How can one small protein grip a surface where greasy side chains and prolines alternate with exposed backbone? The nonpolar patches call for partners of matching shape, while the backbone groups need hydrogen bonds to replace those they make with water. The target that poses this problem is a bacterial peptidyl-prolyl cis-trans isomerase, and the binder is a nanobody. All the structures and binding effects described here come from computation rather than experiment.

Target sequence: MPKVIGFNYTLTNSNNEVLDTSSEHGPLLFLEGVGQIIPGLEEKVIGMAVGEKAKIDVAAADAYGNKNDELIIKVQKSQFPADAQLNIGDVFQVNQDQGLPPFTIVELQGEEVTLDGNHPLAGQDLTFDIEITEVREATDEEVAHGHAHGVGGVQH

Starting nanobody: EVQLVESGGGLVQAGGSLRLFCAASGFTSGFYLIAWLRQAPGKRREWVADILGMGITRYADSVKDRFTISRDNAKNTVSLQMNSLKPEDTAIYFCARVEYTPVPDGSGDLKPIVYWGQGTQVTVSS

A model of the two together, with the target as the first chain:
Amino acid sequence: MPKVIGFNYTLTNSNNEVLDTSSEHGPLLFLEGVGQIIPGLEEKVIGMAVGEKAKIDVAAADAYGNKNDELIIKVQKSQFPADAQLNIGDVFQVNQDQGLPPFTIVELQGEEVTLDGNHPLAGQDLTFDIEITEVREATDEEVAHGHAHGVGGVQH
Amino acid sequence: EVQLVESGGGLVQAGGSLRLFCAASGFTSGFYLIAWLRQAPGKRREWVADILGMGITRYADSVKDRFTISRDNAKNTVSLQMNSLKPEDTAIYFCARVEYTPVPDGSGDLKPIVYWGQGTQVTVSS
């Protein structure tokens, strides 16, 4: 019977910047074996007991992946509205293509703008400081639906 | 089966407020991005705000300090509080969820998969 595992966490990057914490949202619950959390975290959490703590480093390749260079594009400032303010970190919908993610400005050089459509955490090594709060058997409904249910089923 | 459903749109006078909701169901990934975009008549679809699964928020300059994106993970919803509305905010508002998944070729690269709601109309009268 697959398990539902709940844990509190603080997520940091390689610069020790706190990216997320469960302290304001409650523990994250996940159903094991269905990809509900990134694999690099899941494989280290399975088998831990309630109250157990761990500091888990997850390389970028096992988290949100390395950046996909096909999602990094260069465009000219003239392709933006004339009154647009263009800053590093600004986000745009490119080409009205509903299959493309939002793109973030990552570089400005002269008239050239570099846009990045990768997940904002792609290419980042992550560190999770966790504490297991719950380990239980999944209900038949959770197994059938492929995800954990109930209070604390917070997805971050 | 994954779904995104927007609600909360309507008619409001300039200076008023509305709160939009995006309800998600059927998603299993914990690492994603939820965005609000809008499309005014005759204009390109414009990114408005997004929230990472981690709670980090970003806003377009045109709505900064007027709009607030937030999420309620217990209800699996994301909301957009829109204050001090202007006629220029009139548009169809869409939520989108972007999930990043491994390509199946063994490269380790991720590809985005974008899921869209059907949109909700916001009309701001002068």
């Amino acid at each position: 019977m697959p398990k539902v595992i709940g844990f509190n966490y603080t997520l940091t990057n390689s610069n020790n910047e706190v990216l997320d914490t469960s302290s304001e949202h409650g523990p994250l619950l996940f159903l094991e074996g269905v990809g509900q959390i990134i694999p690099g975290l899941e494989e280290k959490v399975i088998g831990m007991a309630v109250g157990e703590k761990a500091k888990i480093d997850v390389a970028a390749a096992d988290a949100y992946g390395n950046k996909n260079d096909e999602l990094i594009i260069k465009v000219q400032k003239s392709q933006f509205p004339a009154d647009a303010q263009l800053n590093i970190g600004d986000v745009f919908q490119v080409n009205q293509d509903q299959g493309l993610p939002p793109f973030t400005i990552v570089e400005l050089q002269g008239e050239e703008v570099t846009l990045d459509g990768n997940h904002p955490l792609a290419g980042q090594d992550l560190t999770f400081d966790i504490e297991i709060t719950e380990v239980r058997e999944a209900t038949d409904e959770e197994v059938a639906h492929g995800h954990a249910h109930g209070v604390g089923g917070v997805q971050h | 089966e994954v779904q995104l459903v927007e609600s909360g749109g309507g008619l409001v006078q300039a200076g008023g407020s509305l709160r939009l909701f995006c309800a998600a169901s059927g998603f299993t990934s914990g690492f994603y991005l939820i965005a609000w975009l809008r499309q005014a008549p005759g204009k390109r679809r414009e990114w408005v705000a997004d929230i990472l699964g981690m709670g980090i928020t970003r806003y377009a300059d045109s709505v900064k300090d007027r709009f607030t994106i937030s999420r309620d993970n217990a209800k699996n919803t994301v909301s957009l509080q829109m204050n001090s509305l202007k006629p220029e905010d009139t548009a169809i508002y869409f939520c989108a969820r972007v999930e990043y998944t491994p390509v199946p070729d063994g490269s380790g690269d991720l590809k985005p998969i974008v899921y869209w709601g059907q949109g909700t109309q916001v009309t701001v009268s002068s």

Residues are numbered sequentially along each chain, not by an antibody scheme. Each mutant is made from the best design so far, the incumbent, and compared with it.

Q: In the binder's CDR1, Leu33 rests against the target's Pro120. What happens with proline in place of Leu33?

A: The change is predicted to be harmful and is dropped. No reliable bound arrangement emerges. Proline restricts the backbone and lacks an amide hydrogen, so it may distort the end of CDR1.

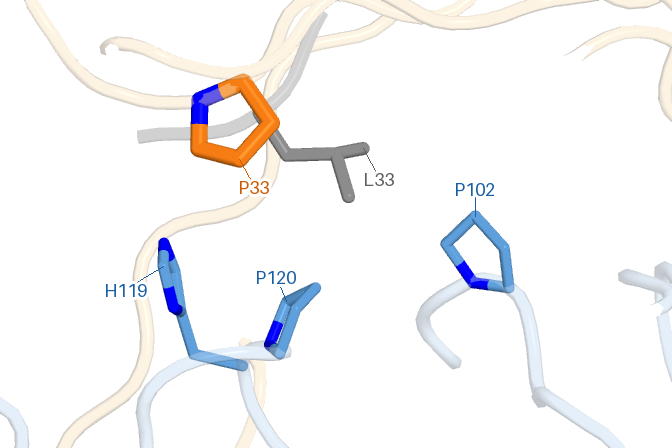
Proline (orange) in place of Leu33 (gray), laid onto the earlier pose, with target Pro102, His119 and Pro120 in blue. Only one of the repeated predictions is pictured each time, with dashes for its possible hydrogen bonds; the text goes by what most predictions agree on, which may be fewer bonds.

Q: Phe27, also in CDR1, has no lasting contact with the target. How does arginine in place of Phe27 fare?

A: It is computed to be neutral, and the incumbent stays. The binder shifts its position, but arginine finds no steady partner either, which probably explains the indifference.

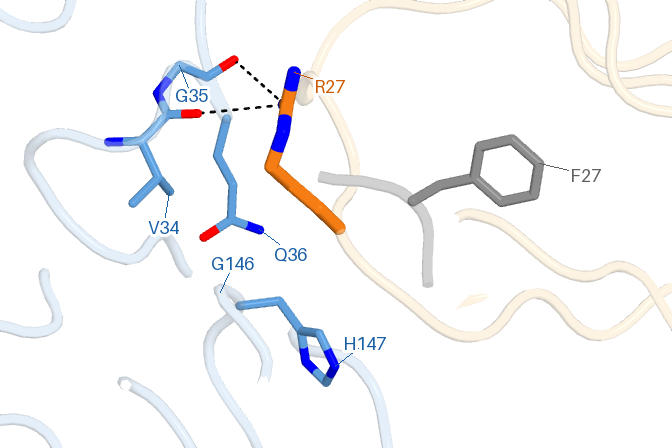
Arginine in place of Phe27, with target Val34, Gly35, Gln36 and His147.

Q: Arg58 in CDR2 lies against the target's Val91 and hydrogen-bonds to its Thr104. What about leucine in place of Arg58?

A: This is a predicted loss, so arginine stays. The mutant cannot be placed on the target with confidence. Leucine offers a nonpolar surface but cannot supply the side-chain hydrogen bond, a plausible cost.

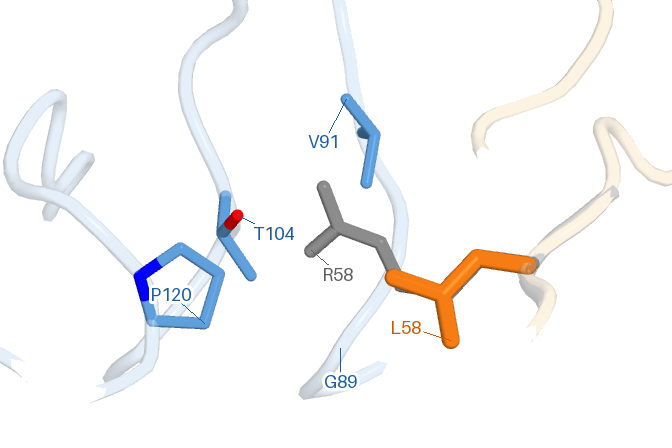
Leucine in place of Arg58, laid onto the earlier pose, with target Val91, Thr104 and Pro120.

Q: Ser29 in CDR1 only grazes the target's Gly35 and Gln36. What does threonine in place of Ser29 do?

A: The predicted effect is negligible, and serine is kept. Threonine still just brushes Gly35, so its extra methyl seems to have little to cover. Elsewhere, binder Arg58 meets target Pro120, while binder Arg44 and Met54 lose target Gln96 and Asp20, respectively.

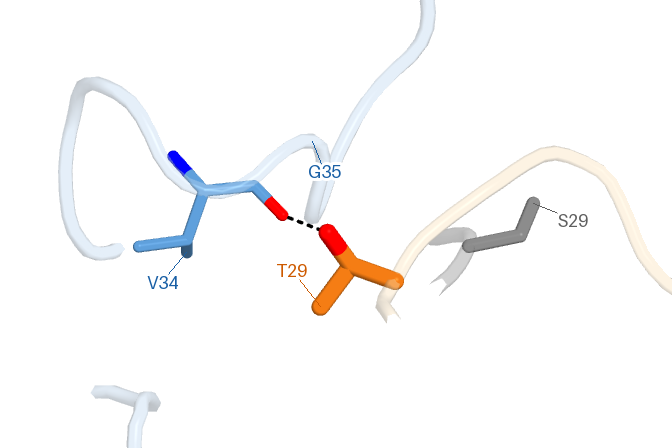
Threonine in place of Ser29, with the old binder laid onto the new pose beside target Val34 and Gly35.

Q: Gly30 in CDR1 makes a backbone-to-backbone hydrogen bond with the target's Gln36. What follows from serine in place of Gly30?

A: A predicted gain makes this mutant the incumbent. Ser30 bonds to the backbone of target Gly35 through both its own backbone and its hydroxyl, and it sits against Gln36 and Ile37. A small polar side chain probably suits this exposed loop backbone. Binder Trp116 also gains target Gln93, while binder Arg58 and Leu110 lose their packing against target Val91 and Tyr64, respectively.

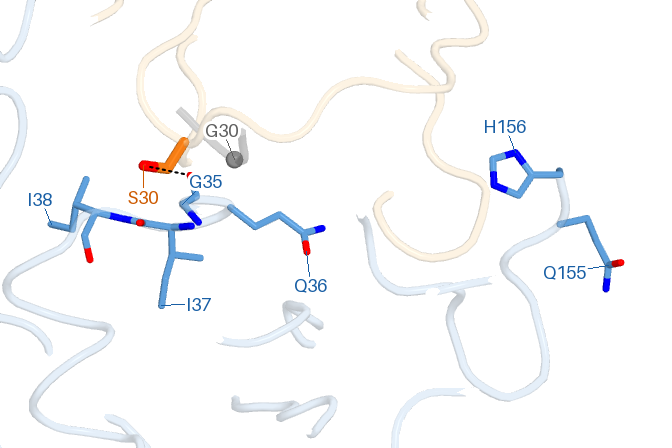
Serine in place of Gly30, with target Gly35, Gln36, Ile37 and Ile38.

Q: Ile34 in CDR1 makes no consistent contact with the target. What is the effect of threonine in place of Ile34?

A: It is predicted to be harmless but offers no advantage, and is not kept. Threonine likewise stays off the target. A backbone hydrogen bond appears between binder Asn73 and target His147 without altering the outcome.

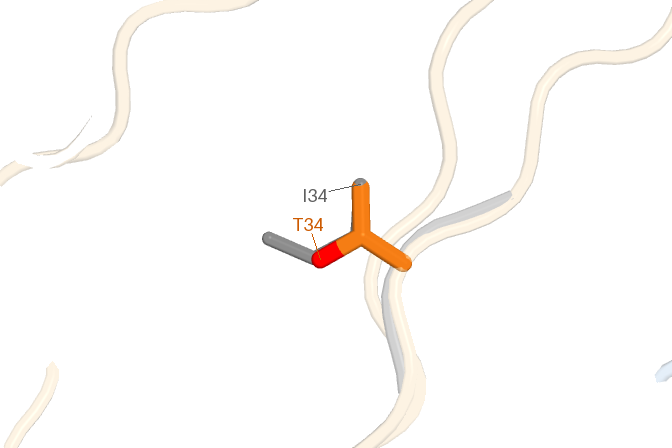
Threonine in place of Ile34, with the old binder laid onto the new pose and no target residue near enough to draw.

Q: In the incumbent, Arg58 hydrogen-bonds to the target's Thr104. What comes of glycine in place of Arg58?

A: The predicted loss is large, and arginine stays. The modelled complex becomes uncertain. Removing the side chain forfeits its hydrogen bond, and glycine's flexibility may also loosen this end of CDR2.

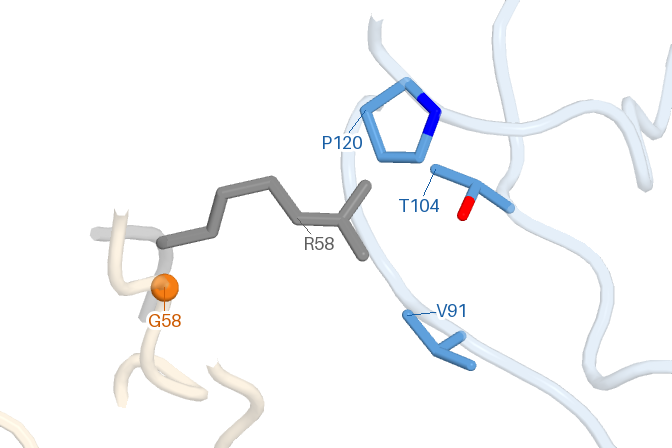
Glycine in place of Arg58, with target Val91, Thr104 and Pro120.

Q: Tyr32 in CDR1 lightly brushes the target's His119. How does histidine in place of Tyr32 compare?

A: The two are computed to be about equal, so tyrosine remains. Histidine makes the same glancing contact, suggesting that neither ring contributes much.

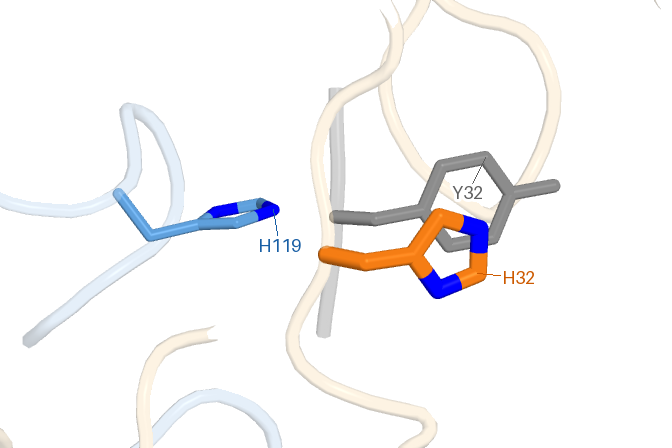
Histidine in place of Tyr32, with target His119.

Q: Ile56 in CDR2 leans on the target's Leu19 and Leu121. What happens with glycine in place of Ile56?

A: The change is predicted to be helpful and joins Ser30 in the incumbent. Gly56 only skims target Leu19 and Asp20, so its own contacts do not explain the result. Less bulk or a freer backbone may let the binder settle differently: its Arg71 and Leu110 now meet target His25 and Tyr64, respectively, and its Ser30 adds a backbone bond to target Gln36. Binder Tyr100 loses its bond to target Gly117.

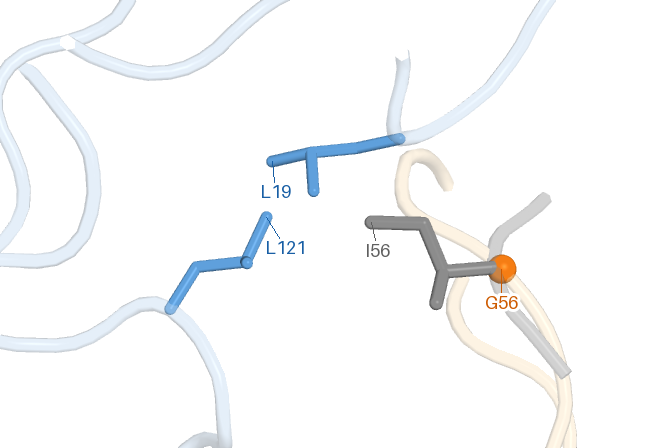
Glycine in place of Ile56, with target Leu19 and Leu121.

Q: Gly108 in CDR3 just reaches the target's Gly65. What does glutamine in place of Gly108 do?

A: Predicted binding hardly moves, and glycine is retained. Glutamine grazes target Ala61, Gly65 and Asn66, apparently too lightly to matter.

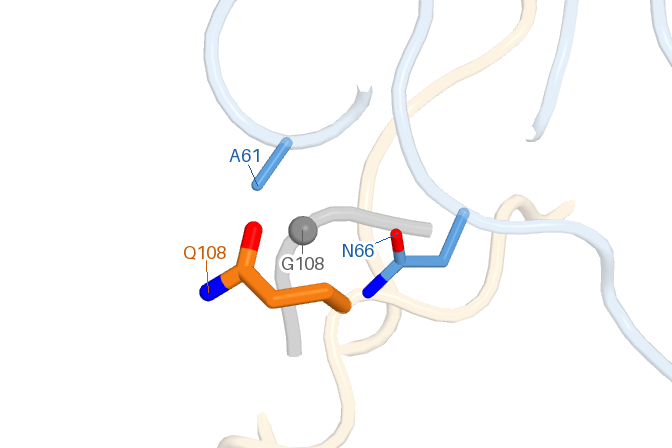
Glutamine in place of Gly108, with target Ala61 and Asn66.

Q: Val114 in CDR3 sits against Gly99 and Leu100 in a target loop. How does leucine in place of Val114 fare?

A: It is computed to be unfavorable and is discarded. Leucine keeps target Gly99 but loses Leu100. Both side chains are nonpolar, so valine's shorter shape is probably the better fit.

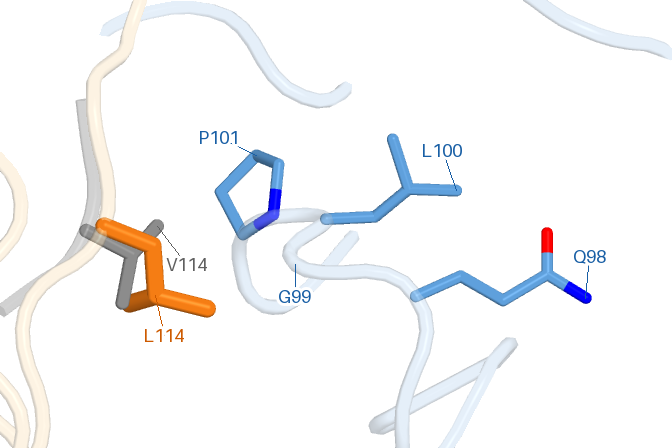
Leucine in place of Val114, with target Gln98, Gly99, Leu100 and Pro101.

Q: Asp109 in CDR3 touches the target's Asn68. What about tyrosine in place of Asp109?

A: The change is predicted to be harmless but no better, so the incumbent stands. Tyrosine spreads over target Asn66, Lys67 and Asn68. Losses elsewhere may offset this: although binder Arg58 gains target Pro120, binder Tyr100 leaves target Asn118, and binder Leu110 loses its backbone bond to target Asn68.

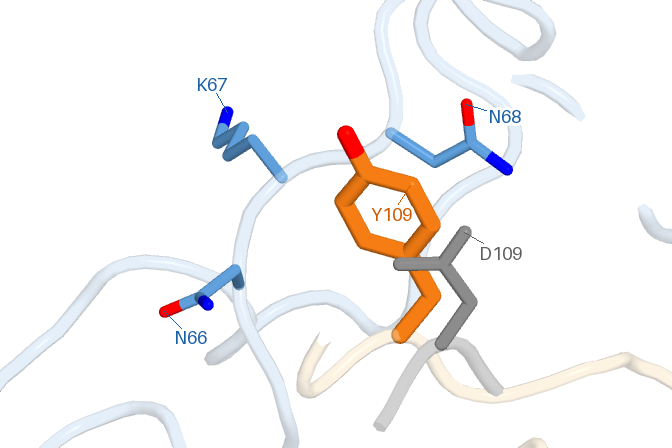
Tyrosine in place of Asp109, with target Asn66, Lys67 and Asn68.

Q: The binder's Val114 still rests on the target's Gly99 and Leu100. What follows from tyrosine in place of Val114?

A: A large predicted loss rules it out. The ring touches more of the target loop, from Gly99 through Pro102, but binder Val98 loses its contact with target Pro101. The added bulk may crowd a neighbour out of position.

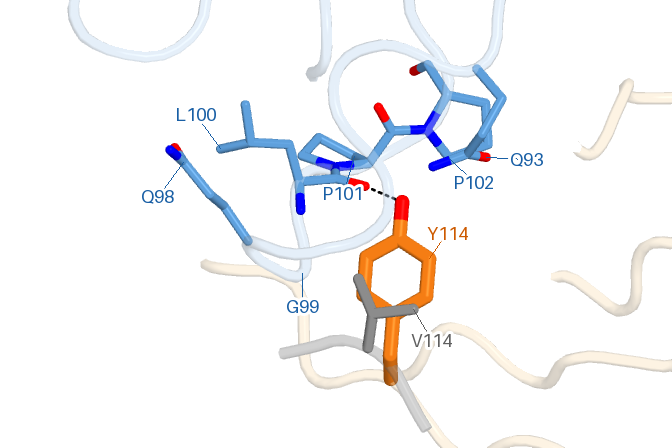
Tyrosine in place of Val114, with target Gly99, Leu100, Pro101 and Pro102.

Q: With Ser30 and Gly56 in the binder, Arg58 retains its hydrogen bond to the target's Thr104. How does leucine in place of Arg58 fare in this setting?

A: It is computed to be strongly unfavorable, and arginine remains. Once more, no dependable placement on the target is found. A purely nonpolar side chain seems a poor substitute in either background.

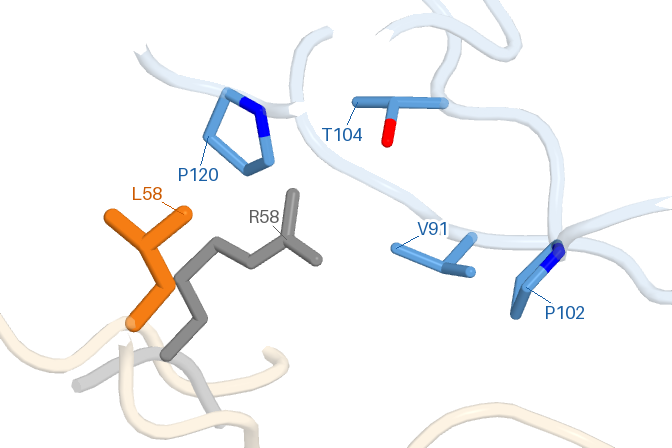
Leucine in place of Arg58, with target Val91, Pro102, Thr104 and Pro120.

Q: Leu110 in CDR3 lies against the target's Tyr64, and its backbone bonds to target Asn68. What is the effect of tryptophan in place of Leu110?

A: The mutant is a predicted loss and is set aside. Tryptophan preserves the bond but rests on target Gly65 instead of Tyr64, perhaps because its broad ring cannot fit where leucine does. A new backbone bond from binder Arg71 to target His25 does not appear to compensate.

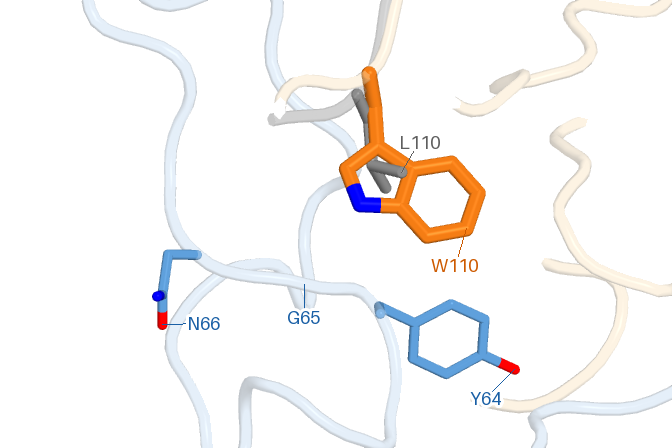
Tryptophan in place of Leu110, with target Tyr64, Gly65 and Asn66.

Q: Back at the binder's Val114, which contacts target Gly99 and Leu100, what does phenylalanine in place of Val114 do?

A: It is predicted to be very harmful, so valine stays. No trustworthy complex results. Since phenylalanine lacks tyrosine's hydroxyl and still fares badly, ring size is the likelier problem, consistent with the milder penalty for leucine.

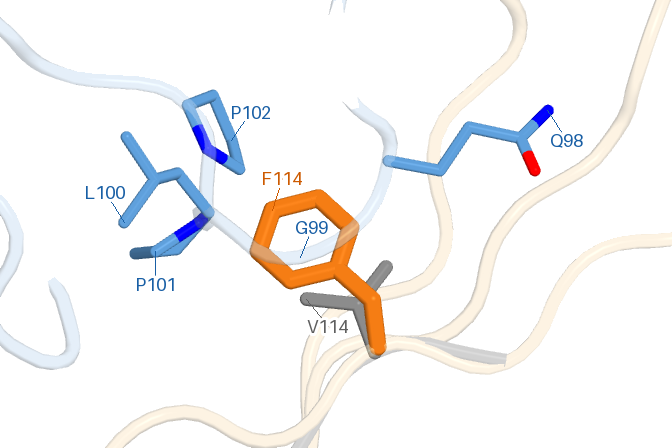
Phenylalanine in place of Val114, laid onto the earlier pose, with target Gly99, Leu100, Pro101 and Pro102.

Q: Phe31 in CDR1 presses against the target's Ile38 and Pro39. How does isoleucine in place of Phe31 compare?

A: It is computed to be favorable, and this mutant becomes the incumbent. Ile31 meets target Tyr64 and His119, and its smaller, branched shape may help CDR1 seat itself. Binder Tyr32 gains a backbone bond to target His119, while binder Ser30 and Asn76 reach target Ile38 and His147, respectively. In exchange, Ser30 loses its backbone bond to target Gln36, and binder Arg71 loses a hydrogen bond to target Tyr9 and a salt bridge with target Asp20.

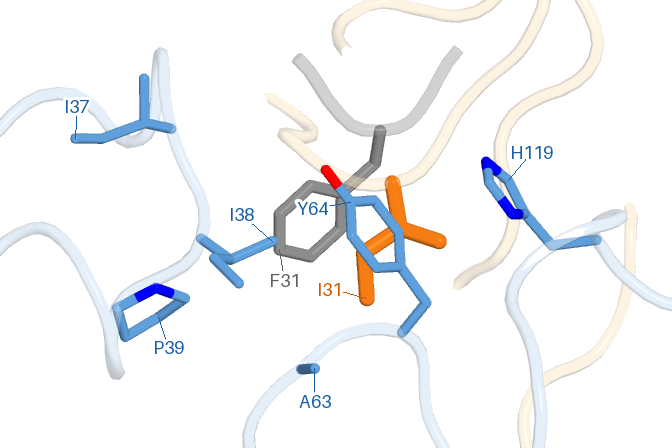
Isoleucine in place of Phe31, with target Ile38, Pro39, Tyr64 and His119.

Q: The binder's Arg58 now touches target Val91 as well as bonding to target Thr104. What happens with glutamine in place of Arg58?

A: A large predicted loss leaves the incumbent unchanged. Glutamine only brushes target Gly89, Val91 and Pro120, the binder shifts, and its Asn76 leaves target His147. Glutamine can form hydrogen bonds but makes none to Thr104, so arginine's reach or charged tip probably matters beyond polarity alone.

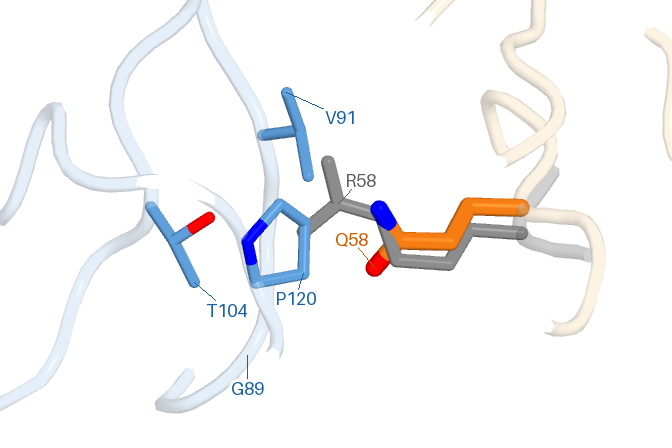
Glutamine in place of Arg58, with target Gly89, Val91, Thr104 and Pro120.

The best design overall carries serine in place of Gly30, isoleucine in place of Phe31 and glycine in place of Ile56. Together they give a large predicted gain over the start, with a confidently modelled interface.

Final nanobody: EVQLVESGGGLVQAGGSLRLFCAASGFTSSIYLIAWLRQAPGKRREWVADILGMGGTRYADSVKDRFTISRDNAKNTVSLQMNSLKPEDTAIYFCARVEYTPVPDGSGDLKPIVYWGQGTQVTVSS

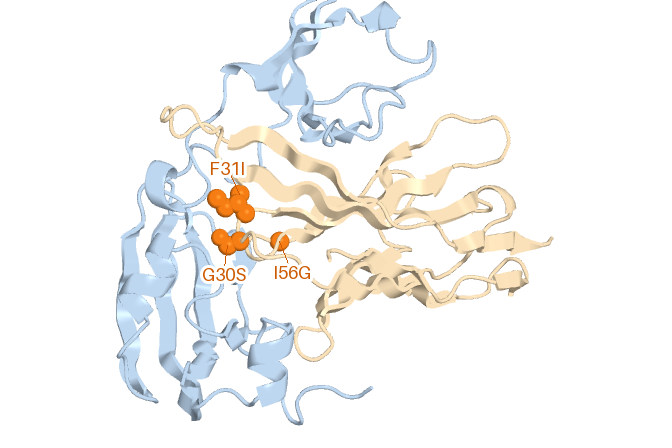
The final complex, with the target in pale blue, the binder in pale orange and the side chains that differ from the start as orange spheres.

Against this target, the predictions favor a binder that pairs hydrogen bonds with compact nonpolar side chains. In CDR1, they favor serine at 30 to bond with the target's Gly35 backbone, isoleucine at 31 against target Tyr64 and His119, and leucine over proline at 33 beside target Pro120. In CDR2, they favor glycine at 56 and arginine at 58 to reach target Thr104. In CDR3, they favor leucine at 110 and valine at 114. Binder Leu52, Met54, Tyr100, Pro112 and Trp116 also line the modelled interface, though no mutant tests them.

The changes tried at binder positions 27, 29, 32, 34, 108 and 109 make little predicted difference. What the predictions discourage is proline at 33, leucine, glycine or glutamine at 58, tryptophan at 110, and extra bulk at 114, above all an aromatic ring.